The starting design was a 114-residue nanobody, modelled with all three CDR loops against the large ribosomal subunit protein eL20 from a Candidatus Bathyarchaeota archaeon. It sat along a strand of the target and reached across to a neighbouring helix. All structures and effects on binding described here came from computation rather than measurement. Numbering is sequential along each chain and follows no antibody scheme.

Target sequence: MPWLIDMNIHLYTVKGKLRTGRQIISFRKIIPGTKIGDVIEKVYCELGSRHKVKRRQIIIEEIAEKML

Starting nanobody sequence: QVQLVESGGGLVQVGGSLRLSCVVSGSVSKHVTMGWYRQAPGKRREMVADINFLGRTDYAGSVKGRFTISRDNAKKTSYLQMNNVKPEDTGVYYCRLRFFGDYWGQGTQVTVSS

Computed backbone of the complex, before any changes:
């Protein structure tokens, strides 16, 4: 391992909705990651576990790198 | 600087088909949701169809099985294929882009005649 690991971690704002039975719940999360694909997977895992919903119940609508 | 331009509207006979297009110009991420809304005279603007950047679609119940939304990210374009149109489909169709806010096109008229 090099002495310095060059990690380009960015913050991403992710918005979407959850379908929980008959309800639709909007969500907005700020997720650290190095690429959008990893951020998408983190959103599915976190919301799936926290809200006890499956991936098909999580609709990701928008992703943008958070501006400082 | 983000502009949405709809095209493909016009007169269509009951039971016929029509394809609407929406071209996005300006600087915008591809990680967005694109959609179509419509407004009939004297009514509120209503959702018709949405498609996210992963290809996940959602439809109003009144158009399920008849309309299909799609997108071409390379051309920054969304499409609404309208099949088996009915008189109640008459209205102004608006393209919508959701990117931490809303962007709307100017609308294109669809008129369903018998």

The binder's His31 and Thr33, in CDR1, made backbone-to-backbone hydrogen bonds with target Ile63 and Glu61. In CDR2, Asn52 bonded to the backbone of target Ile60, Phe53 covered a patch that included target Ile40, Ile60 and Ile63, and Asp58 formed salt bridges with target Lys17 and Arg19. CDR3 contributed Arg98, paired with target Glu61, along with Phe99 and Phe100. Each variant was built on the baseline, meaning the best design up to that point, and compared with it.

Changing phenylalanine 100 to tyrosine, in CDR3, lowered predicted affinity. The phenylalanine had rested against target Thr13, Lys15, Glu62, Ile63 and Ala64, with a backbone hydrogen bond to Glu62. The variant could not be placed reliably on the target. The added hydroxyl may have been hard to accommodate among so many neighbours, and Phe100 stayed.

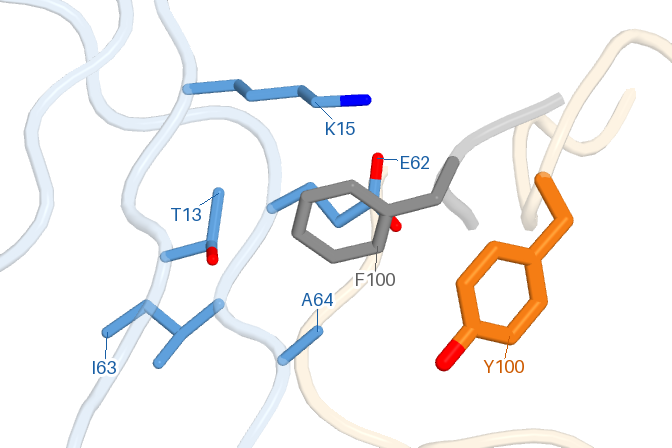
Phenylalanine 100 to tyrosine near target Thr13, Lys15 and Glu62 to Ala64, with the old side chain gray, the new one orange and target residues blue. Throughout, dashed lines are the polar contacts of just the one model drawn; the text counts only contacts that most of the models share.

With aspartate 58 changed to proline in CDR2, the modelled interaction got weaker. The salt bridges to target Lys17 and Arg19 disappeared, leaving only a faint contact with target Ile59. The binder's Arg56 gained contact with the target's own Arg56 and a hydrogen bond to the backbone of target Ile58, but these apparently did not make up for the lost charge pairing. The change was dropped.

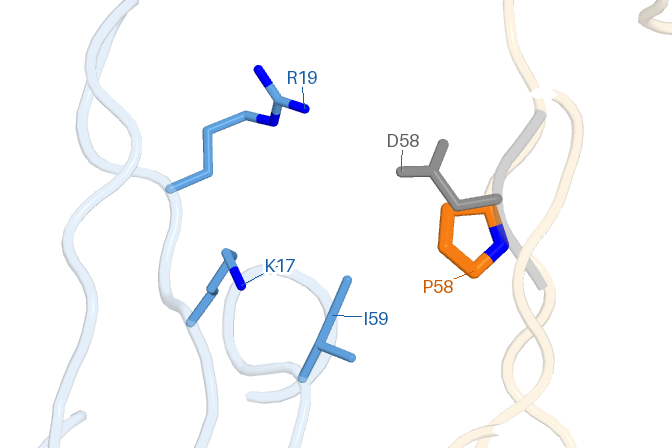
Aspartate 58 to proline, with target Lys17, Arg19 and Ile59.

Leucine 54 to isoleucine, also in CDR2, gave much lower predicted affinity and was discarded. The leucine had only grazed target Tyr44, yet its isomer left the binding position uncertain. So light a contact does not explain the loss, though branching close to the backbone might have disturbed the loop.

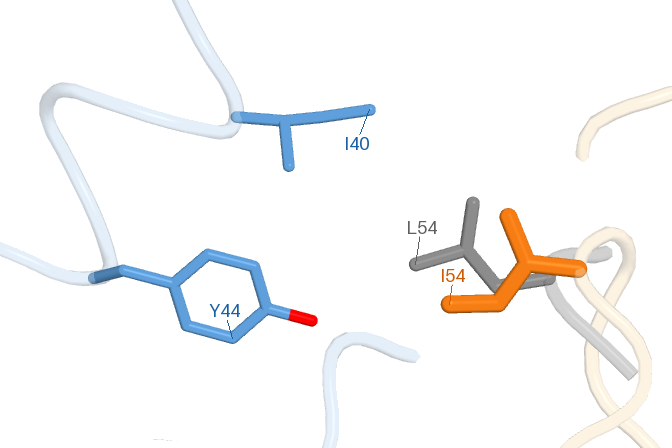
Leucine 54 to isoleucine, overlaid on the baseline pose, with target Ile40 and Tyr44.

The next variant combined threonine 33 to aspartate with leucine 54 to histidine, and the modelled interaction became much weaker. Thr33 had lain against target Glu61 and hydrogen bonded to its backbone, while Leu54 had brushed target Tyr44. No dependable arrangement emerged for the variant. An aspartate beside Glu61 could bring like charges together, but the two changes could not be judged separately. Neither was kept.

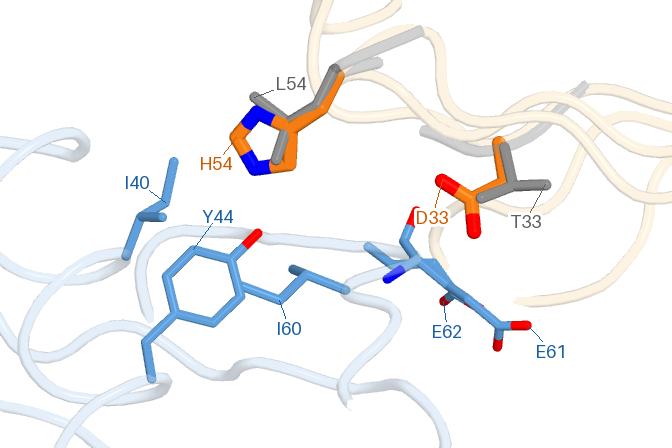
Threonine 33 to aspartate and leucine 54 to histidine, overlaid on the baseline pose, with target Ile40, Tyr44 and Ile60 to Glu62.

Predicted affinity was far lower after phenylalanine 99, in CDR3, was changed to aspartate. The ring had leaned on target Ala64, and without it the model found no convincing way to dock the binder. A carboxylate is a poor partner for alanine's methyl group, and target Glu62 nearby may have made it less welcome still. The baseline stood.

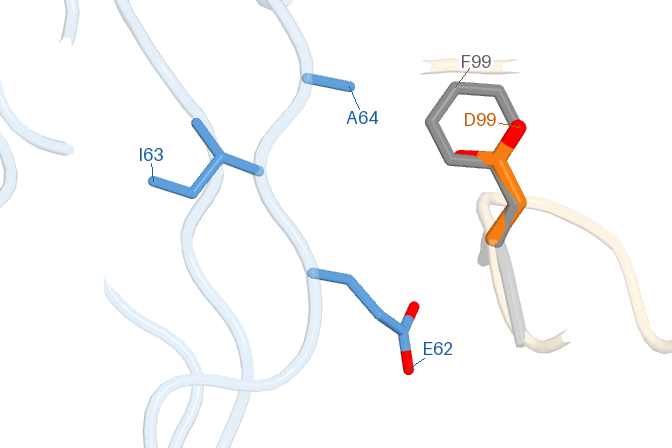
Phenylalanine 99 to aspartate, overlaid on the baseline pose, with target Glu62, Ile63 and Ala64.

Phenylalanine 99 to leucine also made the modelled interaction much weaker and was set aside. Leucine kept the side chain nonpolar, but the complex again came out uncertain. Hydrophobicity alone therefore seemed insufficient beside target Ala64, and the size or flat shape of the ring probably mattered.

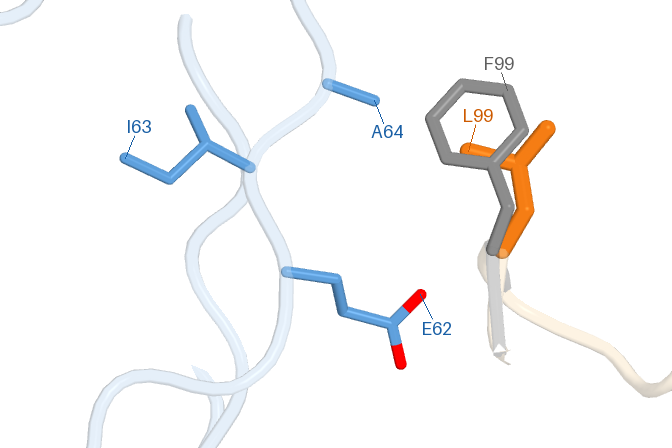
Phenylalanine 99 to leucine, with target Glu62, Ile63 and Ala64.

Histidine 31 to tyrosine, together with aspartate 58 to glutamate, raised predicted affinity, and the pair entered the baseline. Tyr31 kept the histidine's contacts with target Ile36 and Ile63, including the backbone bond to Ile63. Glu58 likewise kept the salt bridges to target Lys17 and Arg19. A larger ring might cover the isoleucines better, and a longer acid might reach its partners more easily. The contacts did not show which change was responsible.

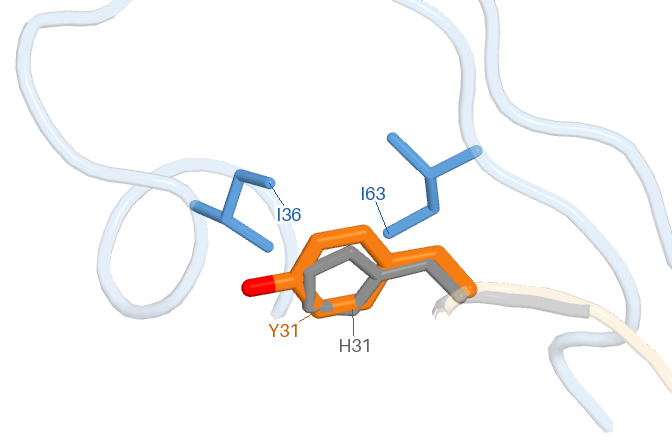
Histidine 31 to tyrosine, with target Ile36 and Ile63.

When tyrosine 31 to lysine was paired with arginine 56 to tyrosine, predicted affinity fell sharply. The variant had no reliable placement, whereas Tyr31 had covered target Ile36 and Ile63, and the binder's Arg56 had touched target Ile59 and bonded to the backbone of target Arg56. Putting a charge against the isoleucines or removing arginine's long hydrogen-bonding arm could each have been costly. Both changes were rejected.

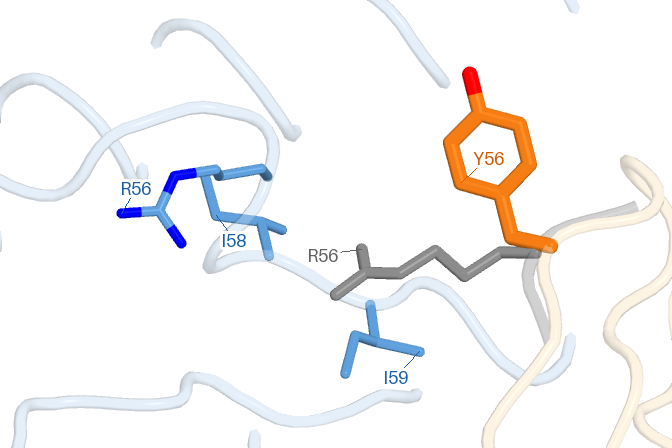
Arginine 56 to tyrosine, overlaid on the baseline pose, with target Arg56, Ile58 and Ile59.

Threonine 33 to alanine, in CDR1, left the modelled interaction much weaker, with no trustworthy pose. Alanine could in principle still make the backbone-to-backbone bond with target Glu61, but it lacks the hydroxyl that let threonine add a side-chain bond. That small polar group was probably important in holding CDR1 to the strand, and Thr33 was retained.

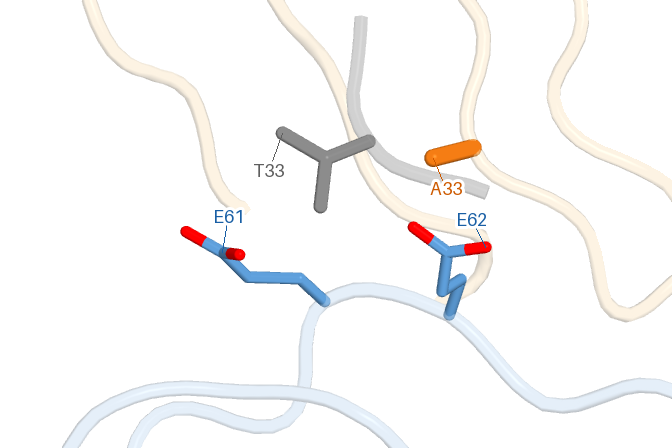
Threonine 33 to alanine, with target Glu61 and Glu62.

A variant carrying tyrosine 31 to lysine and phenylalanine 100 to valine had far lower predicted affinity and was not taken further. It removed the ring over target Ile36 and Ile63 as well as the ring spanning target Thr13, Lys15 and Glu62 to Ala64. The binder's position became doubtful. Lost packing surface was a plausible cause, though it could not be assigned to either site.

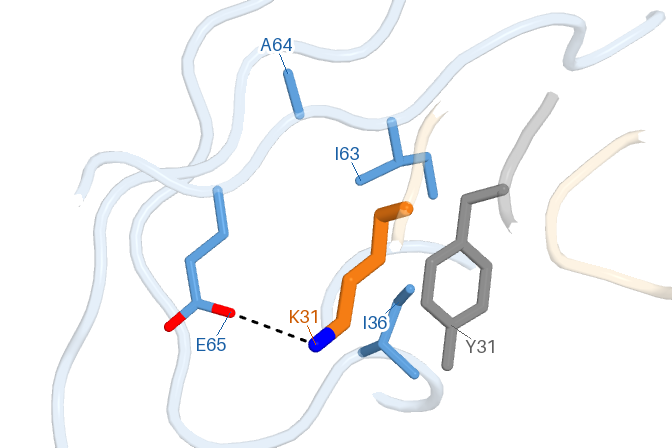
Tyrosine 31 to lysine, with target Ile36, Ile63, Ala64 and Glu65.

Changing leucine 54 to glutamine made the modelled interaction stronger. Where leucine had merely skimmed target Tyr44, glutamine formed a hydrogen bond with it, although the binder's neighbouring Phe53 lost its contact with target Glu61. A flexible side chain ending in an amide seemed well suited to tyrosine's hydroxyl. Gln54 joined the baseline.

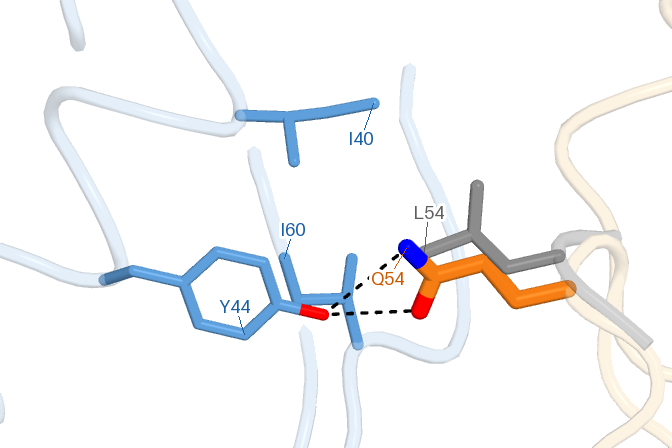
Leucine 54 to glutamine, with target Ile40, Tyr44 and Ile60.

Phenylalanine 99 to proline brought a large drop in predicted affinity, and the model could not settle on a complex. Proline removed the ring that met target Ala64. It also restricts the backbone, which may have distorted CDR3 right beside the binder's Phe100. Phe99 remained.

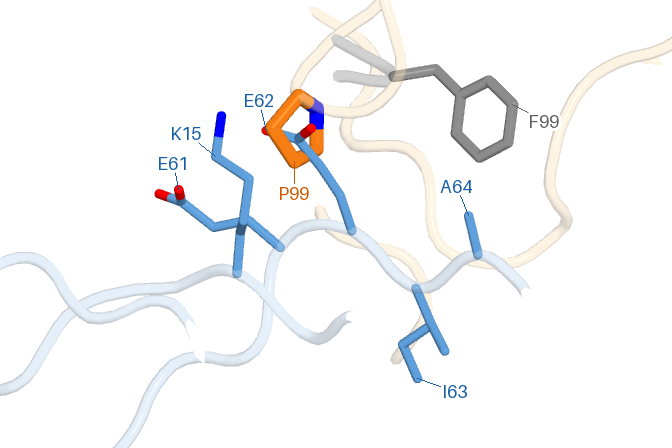
Phenylalanine 99 to proline, overlaid on the baseline pose, with target Lys15 and Glu61 to Ala64.

With valine 32 changed to serine in CDR1, predicted affinity was higher, and the change was carried forward. Both side chains made only marginal contact with target Glu61. Elsewhere, the binder's Thr33 and Arg98 lost their packing against target Glu61 and Glu62, respectively, while keeping their polar bonds. The contacts did not account for the gain, which may have come from how the loop itself was shaped.

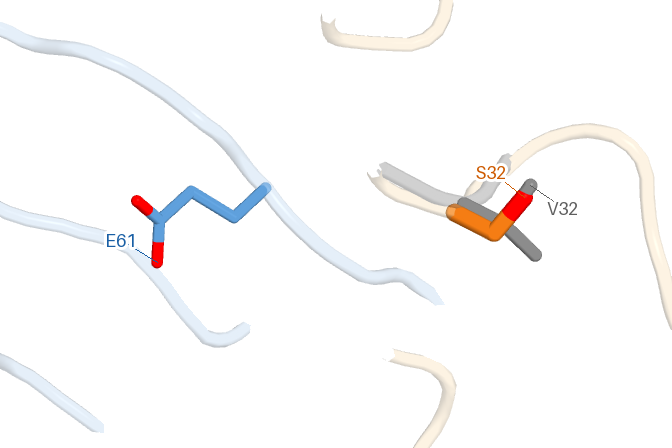
Valine 32 to serine, with target Glu61.

The modelled interaction got much weaker when phenylalanine 53, in CDR2, was changed to leucine. The ring had bridged target Ile40, on the helix, and Ile60 and Ile63, on the strand. The leucine variant had no credible docking position, perhaps because the smaller side chain could not span that hydrophobic patch. It was discarded.

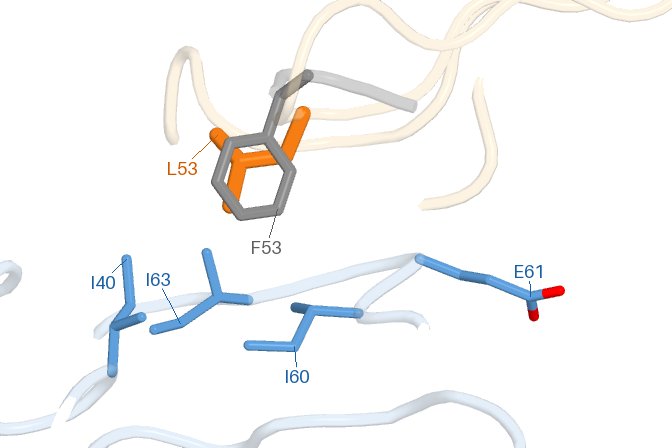
Phenylalanine 53 to leucine, with target Ile40, Ile60, Glu61 and Ile63.

Phenylalanine 99 to threonine lowered predicted affinity and was not adopted. Threonine gave up the contact with target Ala64 and only brushed target Glu62, while the binder's Arg98 regained its packing against Glu62. This fitted the apparent preference for a ring at position 99, although the contacts did not explain why threonine cost less than leucine had.

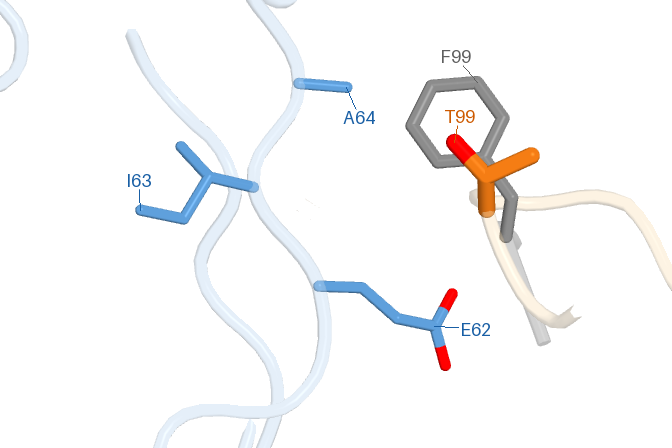
Phenylalanine 99 to threonine, with target Glu62, Ile63 and Ala64.

After tyrosine 31 was changed to valine, the modelled interaction was weaker. Valine preserved the backbone bond and contact with target Ile63 and picked up target Glu62, but it no longer reached target Ile36. The binder's Phe53 also lost touch with Ile63. A side chain long enough to reach the helix appeared useful, and Tyr31 stayed.

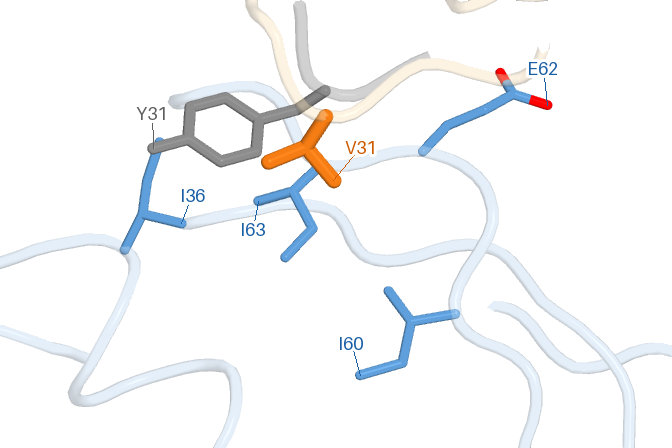
Tyrosine 31 to valine, with target Ile36, Ile60, Glu62 and Ile63.

Arginine 98 to glycine, combined with phenylalanine 100 to glutamate, gave lower predicted affinity. Gly98 lost the salt bridge to target Glu61 and only skimmed Glu61 and Glu62. Glu100 kept the backbone bond to target Glu62 and the contact with Ala64, but lost target Thr13, Lys15 and Ile63, forming no salt bridge with the lysine. Either loss could have contributed, and the baseline was unchanged.

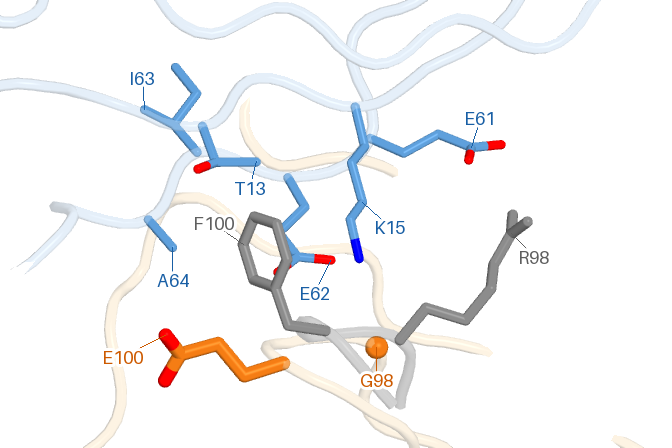
Arginine 98 to glycine and phenylalanine 100 to glutamate, with target Thr13, Lys15 and Glu61 to Ala64.

Glutamine 54 to tryptophan made the modelled interaction far weaker and was rejected. The hydrogen bond to target Tyr44 vanished, and the indole took over target Ile40, Ile60 and Ile63, all of which the binder's Phe53 lost. Thr33 of the binder regained packing against target Glu61. The new ring thus seemed to compete with its neighbour for a patch that was already covered.

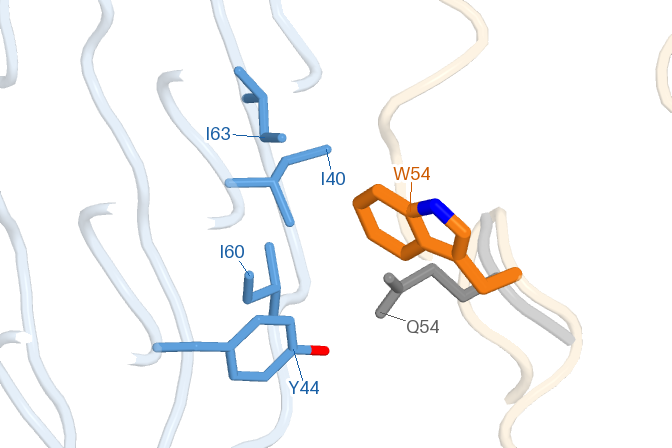
Glutamine 54 to tryptophan, with target Ile40, Tyr44, Ile60 and Ile63.

The best design overall carried histidine 31 to tyrosine, valine 32 to serine, leucine 54 to glutamine and aspartate 58 to glutamate. Its predicted affinity was much higher than that of the starting design, and its interface was modelled with confidence.

Final nanobody sequence: QVQLVESGGGLVQVGGSLRLSCVVSGSVSKYSTMGWYRQAPGKRREMVADINFQGRTEYAGSVKGRFTISRDNAKKTSYLQMNNVKPEDTGVYYCRLRFFGDYWGQGTQVTVSS

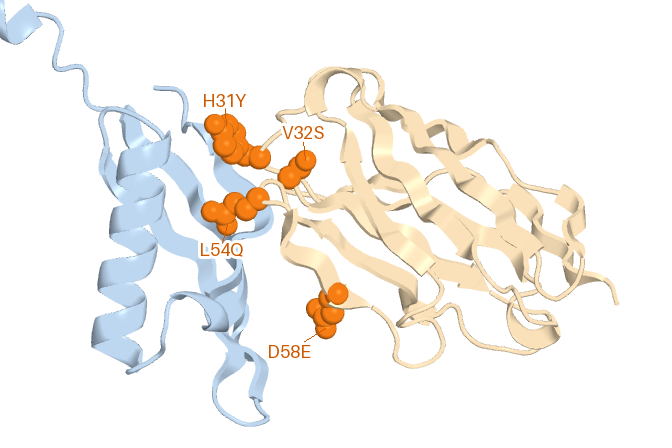
The whole final complex, with the target pale blue, the binder pale orange and the side chains that differ from the start as orange spheres.

Taken together, the predictions favored a binder that hydrogen bonded to the backbone of the target strand from Ile60 to Ile63, through binder positions 31, 33, 52 and 100, with threonine preferred at 33. They favored rings over the surrounding surface: tyrosine at 31 for target Ile36 and Ile63, phenylalanine at 53 for the isoleucine patch, and phenylalanines at 99 and 100 around target Ala64. Polar partners completed the interface, with an acid at 58 for target Lys17 and Arg19, glutamine at 54 for target Tyr44, and serine at 32 for less clear reasons. Arg98 paired with target Glu61 and the binder's Arg56 bonded to target backbone, though neither was changed alone. The predictions argued against swapping the rings for smaller or charged side chains, adding a hydroxyl to the ring at 100, removing the hydroxyl at 33 or the charge at 58, and placing isoleucine or a bulky tryptophan at 54.